# A nanobody against the helical face of Spirosoma ParE

The starting design was a 113-residue nanobody that sat with its CDR2 against a helical face of the target, the plasmid stabilization system protein ParE from Spirosoma.

Target sequence: MDYTIAWSDEAKENYRLIALYLLDAFGFSVADKFTDTINSKLRILETMPFIGRRLDNLTAVRKLPLQPYNIIYYAVIERQVIVLNILDSRKIVVS

Starting nanobody: DVQLVESGGGLVQPGGSLRLSCAASESPVSKLVIAWYRQGPGEQRELVAVILRSGLLLYADSVKGRFTISRDNAKNMVYLLMSNLRPEDTAVYYCNRSGKEPWGQGTQVTVSS

This is the structural model for those sequences.
């Protein structure tokens, strides 16, 4: 049984910002490959939505690594995988 | 090699709109990373908008909210819809795959009162 993918607005914008950063810093091939990698991970989640590790402090939220440094944060609600955010683990800001 | 031909440029007043077309041959546009660039008088060519193979759309800050890149796979076309045009948008516009040679002839957009 397949799940559908939905995106929060924050996840969509941050996905775009990461791709733009990669394009500017490393070129089209790197940016394009990043989007291929995201899509590959999301296709896995459509059939195996529970493979991501739960967060300790927000157990409804799961994370799935996106090598080398990005992490997909998502929740499973009914038949949906909701992509909550995609973050670079090196750039998580601590005030 | 993939051949990309730009068209749709013209003279338009400030605040106006134009849609540029990029006709592709020899390869489906869905398998290409296509970008629009522009080069103003005495300026270097600059990236304007990108559509990645995934369909993700990326824009330069100067055009975000005014320009829209899109793709029609059935017609094998990529478009740049330009709205709320300003004199500083005056340039030759090129569609290109990933910044690679060769470049087409481009299409002139002139925004003038």
């Amino acid at each position: 049984m397949d799940y559908t993918i939905a995106w929060s607005d924050e996840a969509k914008e941050n996905y775009r910002l990461i791709a733009l950063y990669l394009l500017d810093a490393f070129g089209f091939s790197v940016a394009d490959k990043f989007t291929d990698t995201i899509n590959s991970k999301l296709r896995i989640l459509e059939t195996m939505p529970f493979i991501g590790r739960r967060l300790d402090n927000l157990t409804a939220v799961r994370k799935l690594p996106l090598q080398p440094y990005n992490i997909i944060y998502y929740a499973v609600i009914e038949r949906q995988v909701i992509v909550l955010n995609i973050l670079d683990s090196r750039k998580i800001v601590v005030s | 090699d993939v051949q990309l031909v730009e068209s749709g440029g013209g003279l338009v007043q400030p605040g106006g709109s134009l849609r540029l077309s990029c006709a592709a041959s020899e390869s489906p546009v869905s398998k290409l990373v296509i970008a629009w660039y522009r080069q103003g008088p005495g300026e270097q060519r600059e990236l304007v908008a990108v559509i990645l193979r995934s369909g993700l759309l990326l824009y330069a800050d100067s055009v975000k909210g005014r320009f829209t890149i899109s793709r029609d796979n059935a017609k094998n076309m990529v478009y740049l819809l330009m709205s709320n045009l300003r004199p500083e948008d005056t340039a030759v516009y090129y569609c290109n795959r990933s910044g690679k040679e060769p470049w087409g002839q481009g299409t002139q957009v002139t925004v003038s009162s």

Residues are numbered sequentially along each chain, not by an antibody scheme. All structures and effects on binding were computed, so they are plausible estimates rather than measurements.

The binder's Val33, Ala35, Val50 and Ser98 gathered around target Phe28, while its Leu56 lay against target Tyr15 and Thr35, and its Leu58 against target Arg16, Ala19 and Leu20. Salt bridges joined binder Arg53 to target Asp32 and Asp36, and binder Lys64 to target Glu13. Every substitution below was in the binder.

## Around target Asp32 and Thr35

Val33→Ser with Leu56→Asn left the predicted hold on the target tighter than at the start. Ser33 kept the valine's contact with target Phe28 and added a hydrogen bond to target Asp32, plausibly a better way to meet a carboxylate. Asn56 still touched target Thr35 but lost Tyr15, which binder Leu58 picked up. Neither change could be credited alone, and both were carried forward.

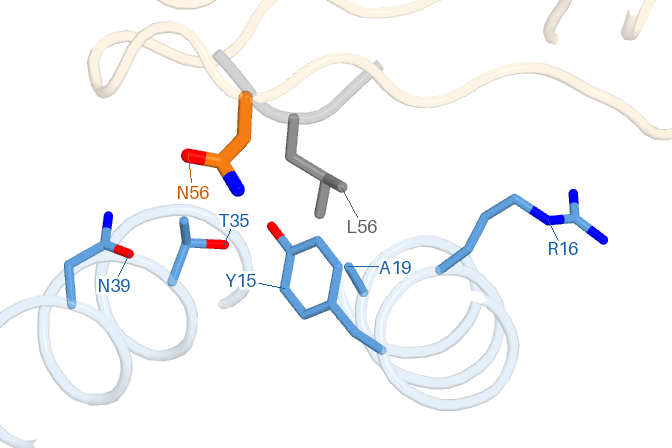
Leu56→Asn, with the old side chain in gray, the new one in orange, and target Tyr15, Arg16, Ala19, Thr35 and Asn39 in blue. Only one of the repeated predictions is pictured each time, with dashes for its possible hydrogen bonds; a bond that most other predictions lack is treated as absent in the text.

Set against the best design so far, Tyr59→Phe with Asn96→Phe was predicted to underperform. Residue 59 kept its backbone hydrogen bond to target Arg16, and residue 96 only grazed target Phe28 before and after. The contacts did not explain the loss, and the pair was dropped.

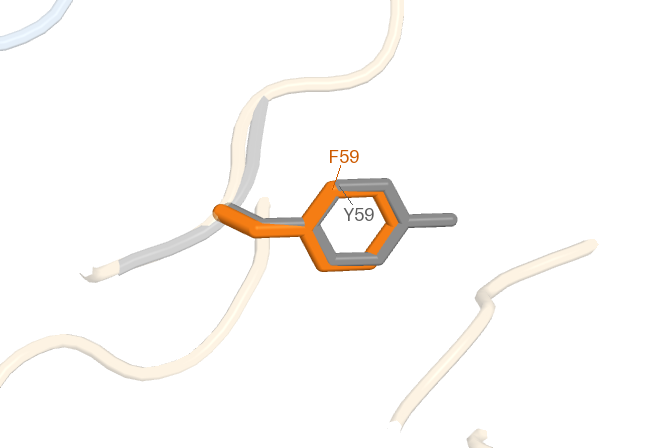
Tyr59→Phe, with no target residue near enough to be drawn.

According to the prediction, Ser54→Arg with Gly99→Glu made the binder far worse at holding the target. Ser54 had brushed target Thr35, Asp36 and Asn39, and Gly99 had skimmed target Phe28. The variant had no reliable placement; perhaps these margins lacked room for long, charged side chains.

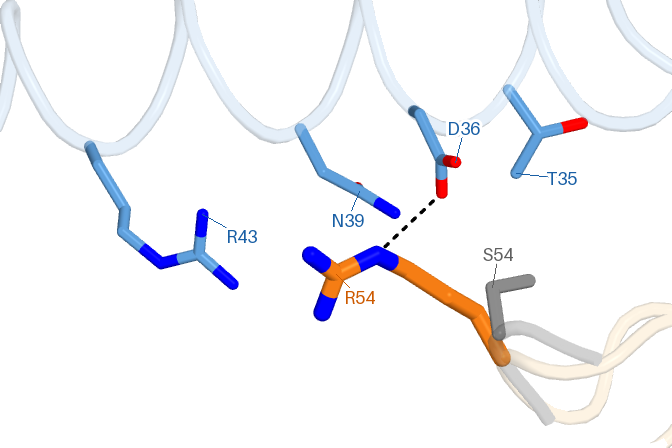
Ser54→Arg beside target Thr35, Asp36, Asn39 and Arg43.

## The patch between target Tyr15 and Phe28

Leu52→Trp with Asn56→Leu left the nanobody a stronger predicted binder. Where Leu52 had rested only on target Thr35, the indole spread across Phe28, Ala31, Asp32 and Thr35 and hydrogen-bonded to Tyr15. The restored Leu56 met target Tyr15, Thr35 and Ile38. Binder Arg53 also regained its salt bridge to target Asp32, and binder Ser54 its hydrogen bond to target Thr35. Fuller packing probably explained the gain, and this became the best design so far.

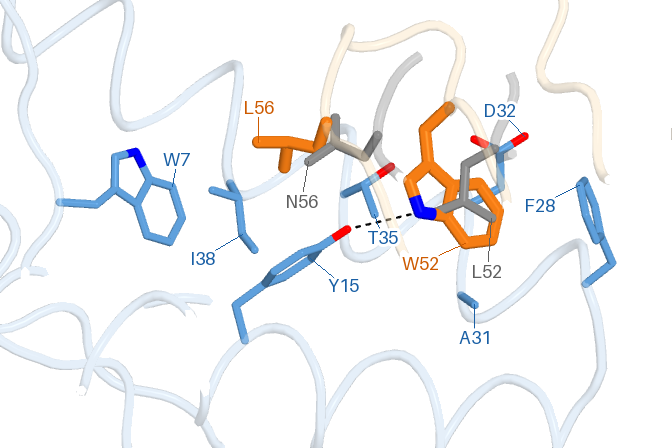
Leu52→Trp and Asn56→Leu among target Trp7, Tyr15, Phe28, Ala31, Asp32, Thr35 and Ile38.

Swapping in Arg53→Leu and Ser98→Tyr was expected to give a much weaker binder, and no convincing complex emerged. Leucine could not replace the arginine's salt bridges to target Asp32 and Asp36. That seemed the likelier cause, although tyrosine also added bulk where serine had just reached target Phe28.

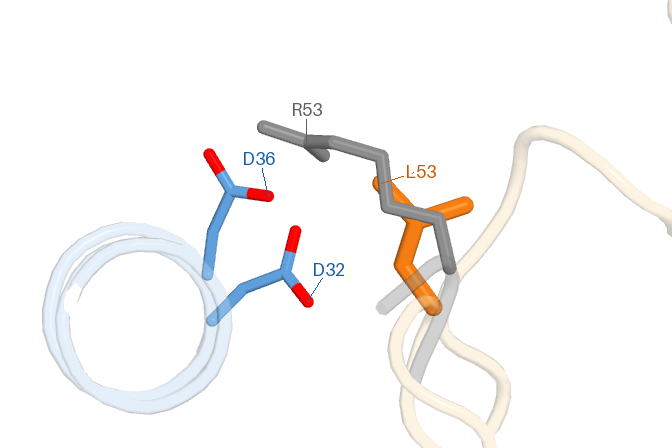
Arg53→Leu opposite target Asp32 and Asp36.

With Trp52→Leu and Ser98→Gly in place, the modelled binder underperformed the best design so far. Leu52 retained target Phe28 and Ala31 but gave up Asp32, Thr35 and the hydrogen bond to Tyr15, while binder Leu56 lost target Ile38. Residue 98 remained marginal, which pointed to the missing indole. Trp52 stayed.

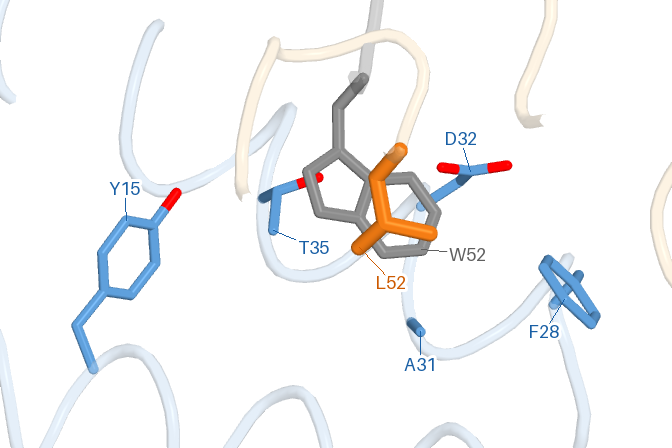
Trp52→Leu against target Tyr15, Phe28, Ala31, Asp32 and Thr35.

## The acidic edge at target Asp32 and Asp36

Arg53→Glu, Ser54→Ala and Leu56→Ile left the computed hold far looser, with no dependable binding geometry. Alanine could not keep the serine's hydrogen bond to target Thr35, and isoleucine reshaped a side chain that had fitted against target Tyr15, Thr35 and Ile38. The chief suspect, though, was the charge reversal facing target Asp32 and Asp36.

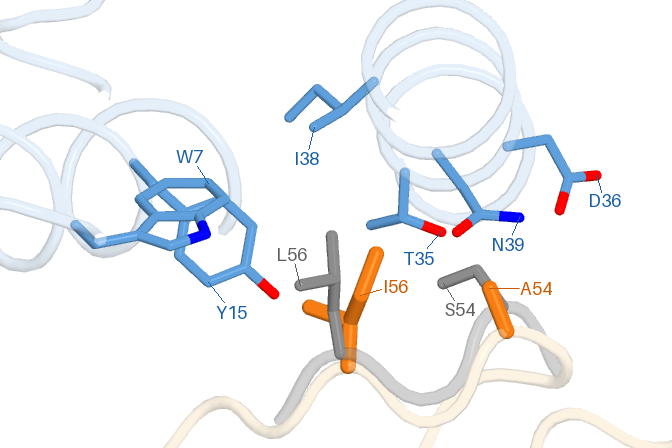
Leu56→Ile and Ser54→Ala, laid onto the earlier design's pose, near target Tyr15, Thr35, Ile38 and Asn39.

Ser33→Asp with Tyr59→Phe stood far below the best design so far in the prediction, and its position on the target was uncertain. Ser33 had hydrogen-bonded to target Asp32, which an aspartate would probably repel. Tyr59 had bonded to target Arg16 through its backbone, but its replacement had already featured in one loss and could not be cleared.

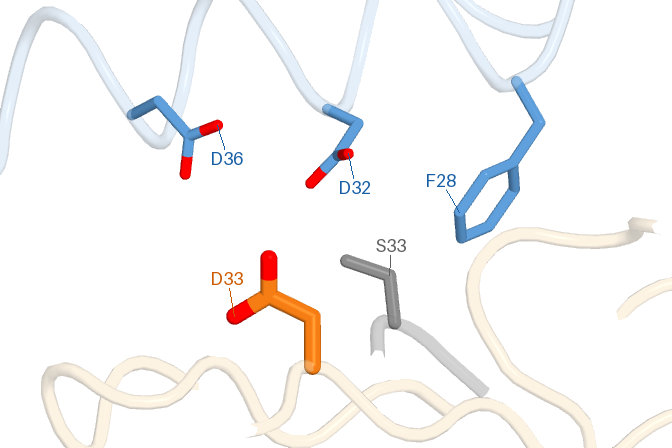
Ser33→Asp near target Phe28, Asp32 and Asp36.

The prediction had Ser33→Tyr, Trp52→Leu and Arg53→Tyr making the binder much worse at holding the target. No trustworthy arrangement was found. The set removed the hydrogen-bonding partners of target Asp32 and Tyr15 along with the charge that paired with the target's aspartates, so the blame could not be apportioned.

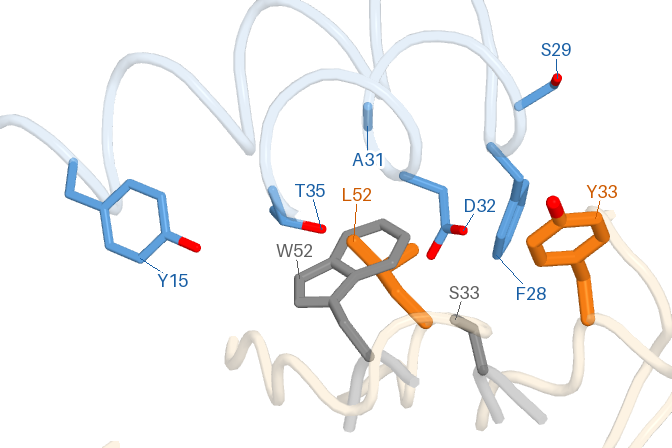
Trp52→Leu and Ser33→Tyr with target Tyr15, Phe28, Ser29, Ala31, Asp32 and Thr35.

Ser54→Glu with Ser98→Arg left a far weaker predicted binder that settled nowhere convincingly. Ser54 had hydrogen-bonded to target Thr35 and leaned on Asn39, and a glutamate there may have been repelled by target Asp36. Arginine may also have been awkward at the fringe of target Phe28.

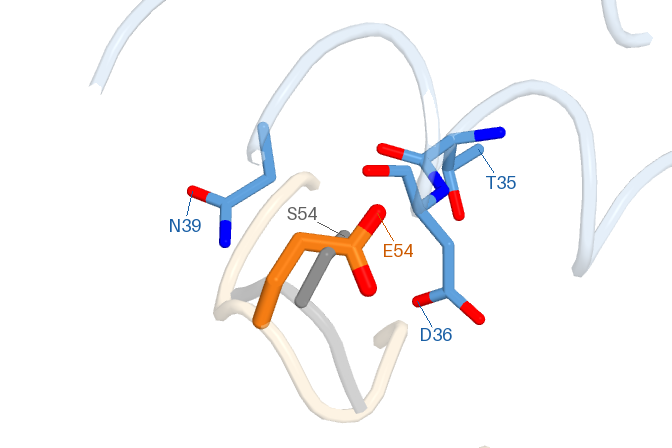
Ser54→Glu, superimposed on the earlier design's pose, beside target Thr35, Asp36 and Asn39.

## CDR2 along the target's Tyr15 helix

Introducing Ser33→Gly and Leu58→Val was expected to weaken binding greatly, and the complex could not be modelled with confidence. Glycine had no hydroxyl to offer target Asp32. The shorter valine probably could not span target Arg16, Ala19 and Leu20 as leucine had.

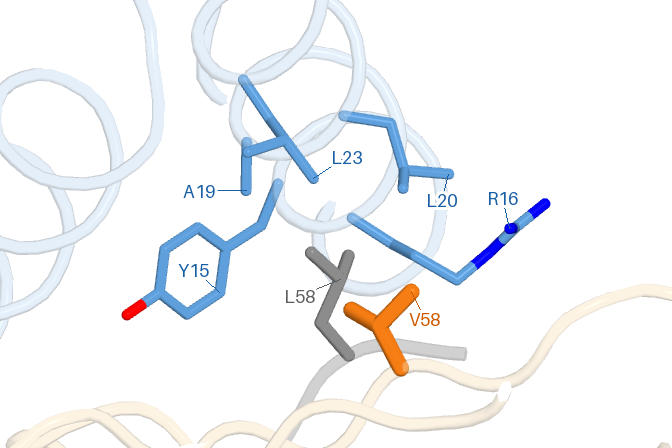
Leu58→Val facing target Tyr15, Arg16, Ala19, Leu20 and Leu23.

With Ser33→Leu, Leu58→Ser and Ser98→Gly in place, the binder was predicted to fall far short of the best design so far. Its placement was again unresolved. Besides trimming the marginal residue 98, the set put a hydrocarbon where serine had bonded to target Asp32, and a small polar group where leucine had covered target Ala19 and Leu20. Either mismatch could have mattered.

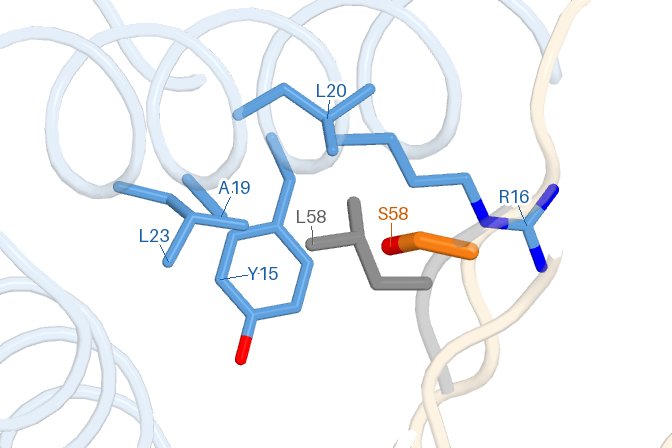
Leu58→Ser facing target Tyr15, Arg16, Ala19, Leu20 and Leu23.

Leu57→Lys with Ser98→Gly left the predicted hold about as it was. Residue 57 hydrogen-bonded to target Tyr15 through its backbone in both designs, presumably why so different a side chain was tolerated. Gly98 brushed target Phe28 as serine had. The variant was not adopted.

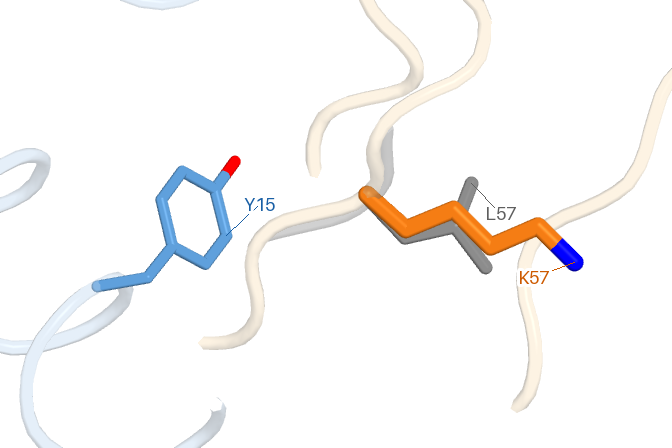
Leu57→Lys next to target Tyr15.

Against the best design so far, Ser54→Ala, Leu57→Pro and Ser98→Gly came out ahead in the prediction. Ala54 lost the serine's contacts with target Thr35 but still touched Asn39. Pro57 kept the backbone hydrogen bond to target Tyr15, and Gly98 stayed peripheral. The contacts offered no clear reason for the gain, though proline may have stiffened CDR2 in a useful shape. All three substitutions were carried forward.

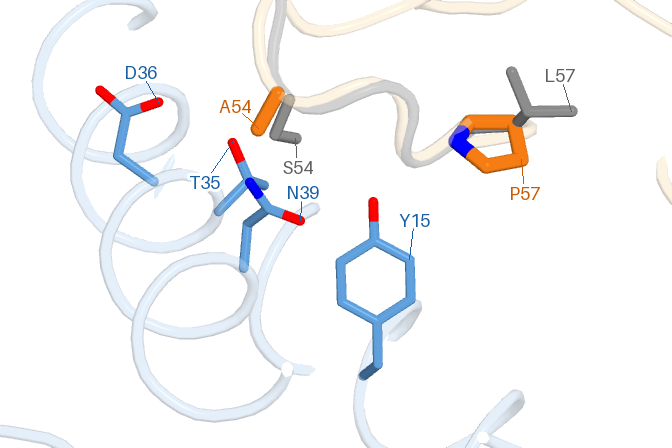
Ser54→Ala and Leu57→Pro with target Tyr15, Thr35, Asp36 and Asn39.

## The nonpolar surface from target Trp7 to Phe28

By the prediction, Val50→Lys, Leu56→Ile and Arg97→Trp made the binder far worse at holding the target, with no credible docked position. Val50 had rested on target Phe28, where burying a charge would probably be costly. Isoleucine might also have disturbed the leucine's fit against target Trp7, Tyr15, Thr35 and Ile38, whereas Arg97 had scarcely reached target Phe28.

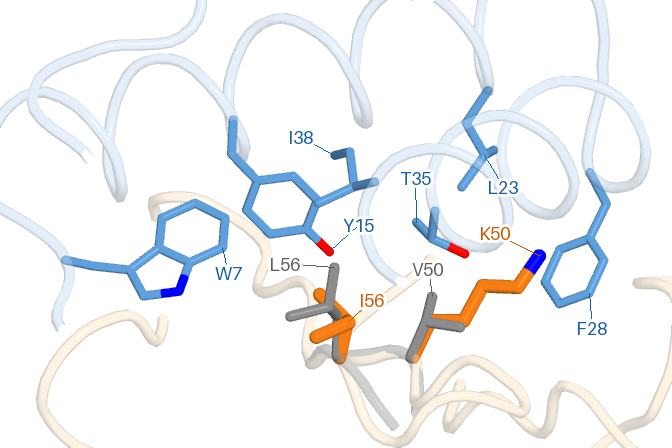
Leu56→Ile and Val50→Lys, laid onto the earlier design's pose, with target Trp7, Tyr15, Leu23, Phe28, Thr35 and Ile38.

Arg53→His, Leu56→Tyr and Arg97→Lys left a much weaker binder in the model. His53 hydrogen-bonded to target Asp32 and touched Asp36, but the salt bridges were gone. Tyr56 kept target Trp7 and Tyr15, gaining a backbone hydrogen bond to the latter, yet lost Thr35 and Ile38. Lys97 made no consistent contact. Binder Trp52 and Pro57 also lost their hydrogen bonds to target Tyr15, as did binder Tyr59 to target Arg16, suggesting that CDR2 had shifted, perhaps to accommodate the new ring at 56.

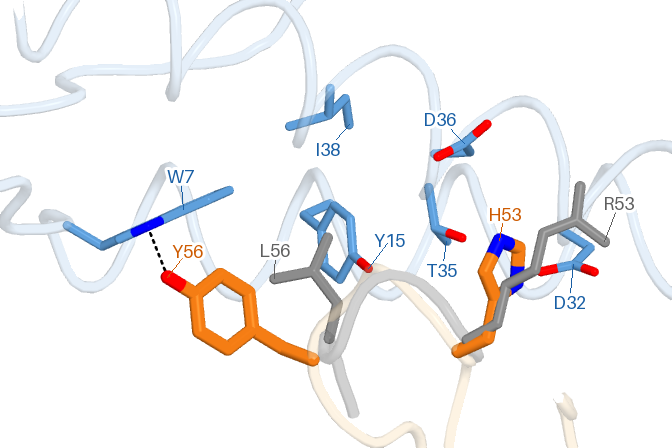
Leu56→Tyr and Arg53→His among target Trp7, Tyr15, Asp32, Thr35, Asp36 and Ile38.

Swapping in Val50→Tyr and Trp52→His was predicted to weaken binding sharply, and the variant's orientation was unreliable. Tyrosine may have crowded the valine's place against target Phe28. Histidine, though aromatic and able to hydrogen-bond, was probably too small to reach target Tyr15 while covering Leu23, Phe28, Ala31, Asp32 and Thr35 as the indole had.

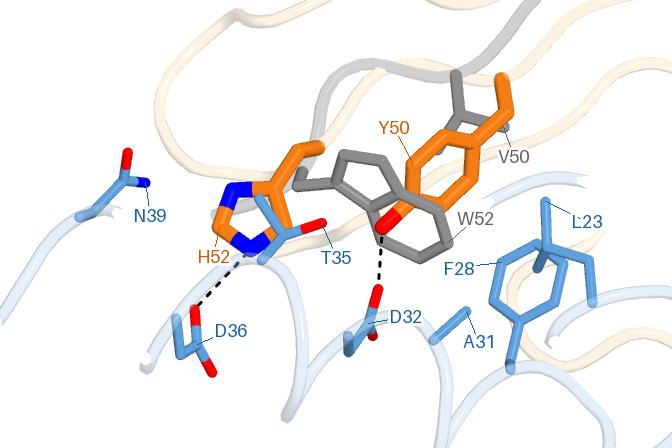
Trp52→His and Val50→Tyr near target Leu23, Phe28, Ala31, Asp32 and Thr35.

With Leu56→Asp, Pro57→Ala and Leu58→Tyr in place, the binder was computed to trail the best design so far by a wide margin, and no well-defined complex formed. Aspartate brought charge to the largely nonpolar site by target Trp7, Tyr15 and Ile38, and tyrosine added bulk where leucine had lain on target Arg16, Ala19 and Leu20. Both seemed likelier causes than alanine, which could in principle have kept the backbone bond to target Tyr15.

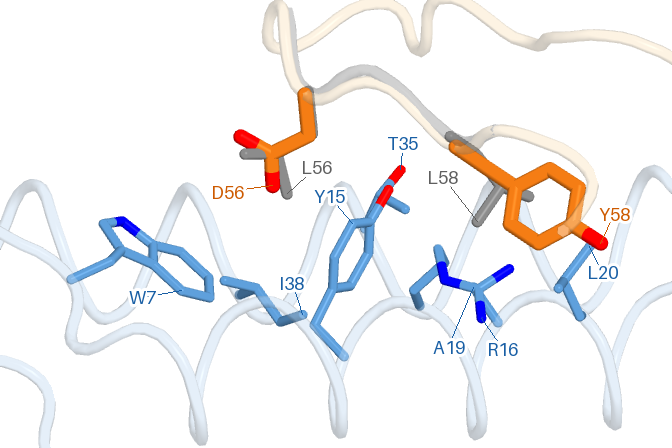
Leu58→Tyr and Leu56→Asp, overlaid on the earlier design's pose, with target Trp7, Tyr15, Arg16, Ala19, Leu20 and Ile38.

## The whole interface

The best design overall carried Val33→Ser, Leu52→Trp, Ser54→Ala, Leu57→Pro and Ser98→Gly, with position 56 back at its original leucine. It was predicted to bind far better than the start, through a confidently modelled interface.

Final nanobody: DVQLVESGGGLVQPGGSLRLSCAASESPVSKLSIAWYRQGPGEQRELVAVIWRAGLPLYADSVKGRFTISRDNAKNMVYLLMSNLRPEDTAVYYCNRGGKEPWGQGTQVTVSS

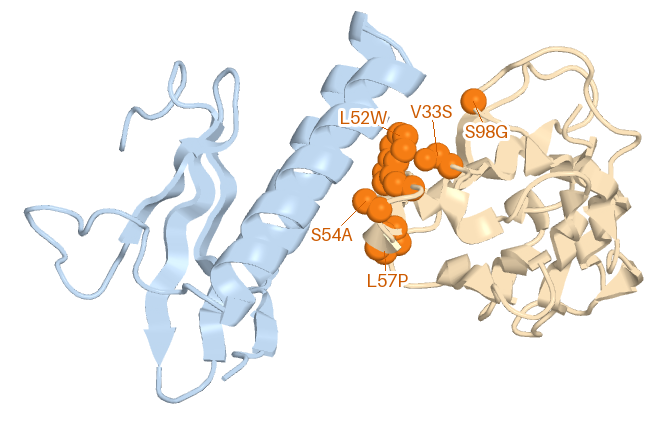
The final complex, with the target in pale blue, the binder in pale orange and the side chains that differ from the start as orange spheres.

Because substitutions always came in groups, the preferences at single positions remained inferences. The predictions favored a hydrophobic center built on CDR2: tryptophan at binder position 52 to bridge target Tyr15 and the surface around Phe28, a compact valine at 50, and leucines at 56 and 58 to cover the target's Trp7–Ile38 and Ala19–Leu20 patches. Beside that center they favored serine at 33 to hydrogen-bond to target Asp32, and arginine at 53 to pair with target Asp32 and Asp36.

Binder positions 57 and 59 held target Tyr15 and Arg16 through the backbone, with proline accepted at 57, while the binder's framework residues Asp61 and Lys64 formed salt bridges to target Arg16 and Glu13, respectively. Small residues suited binder positions 54 and 98. The predictions went against variants that put acids at 33, 53 or 54 near the target's aspartates, charges or large rings at 50 or 56, a smaller residue in place of Trp52, or shorter or bulkier ones in place of Leu58.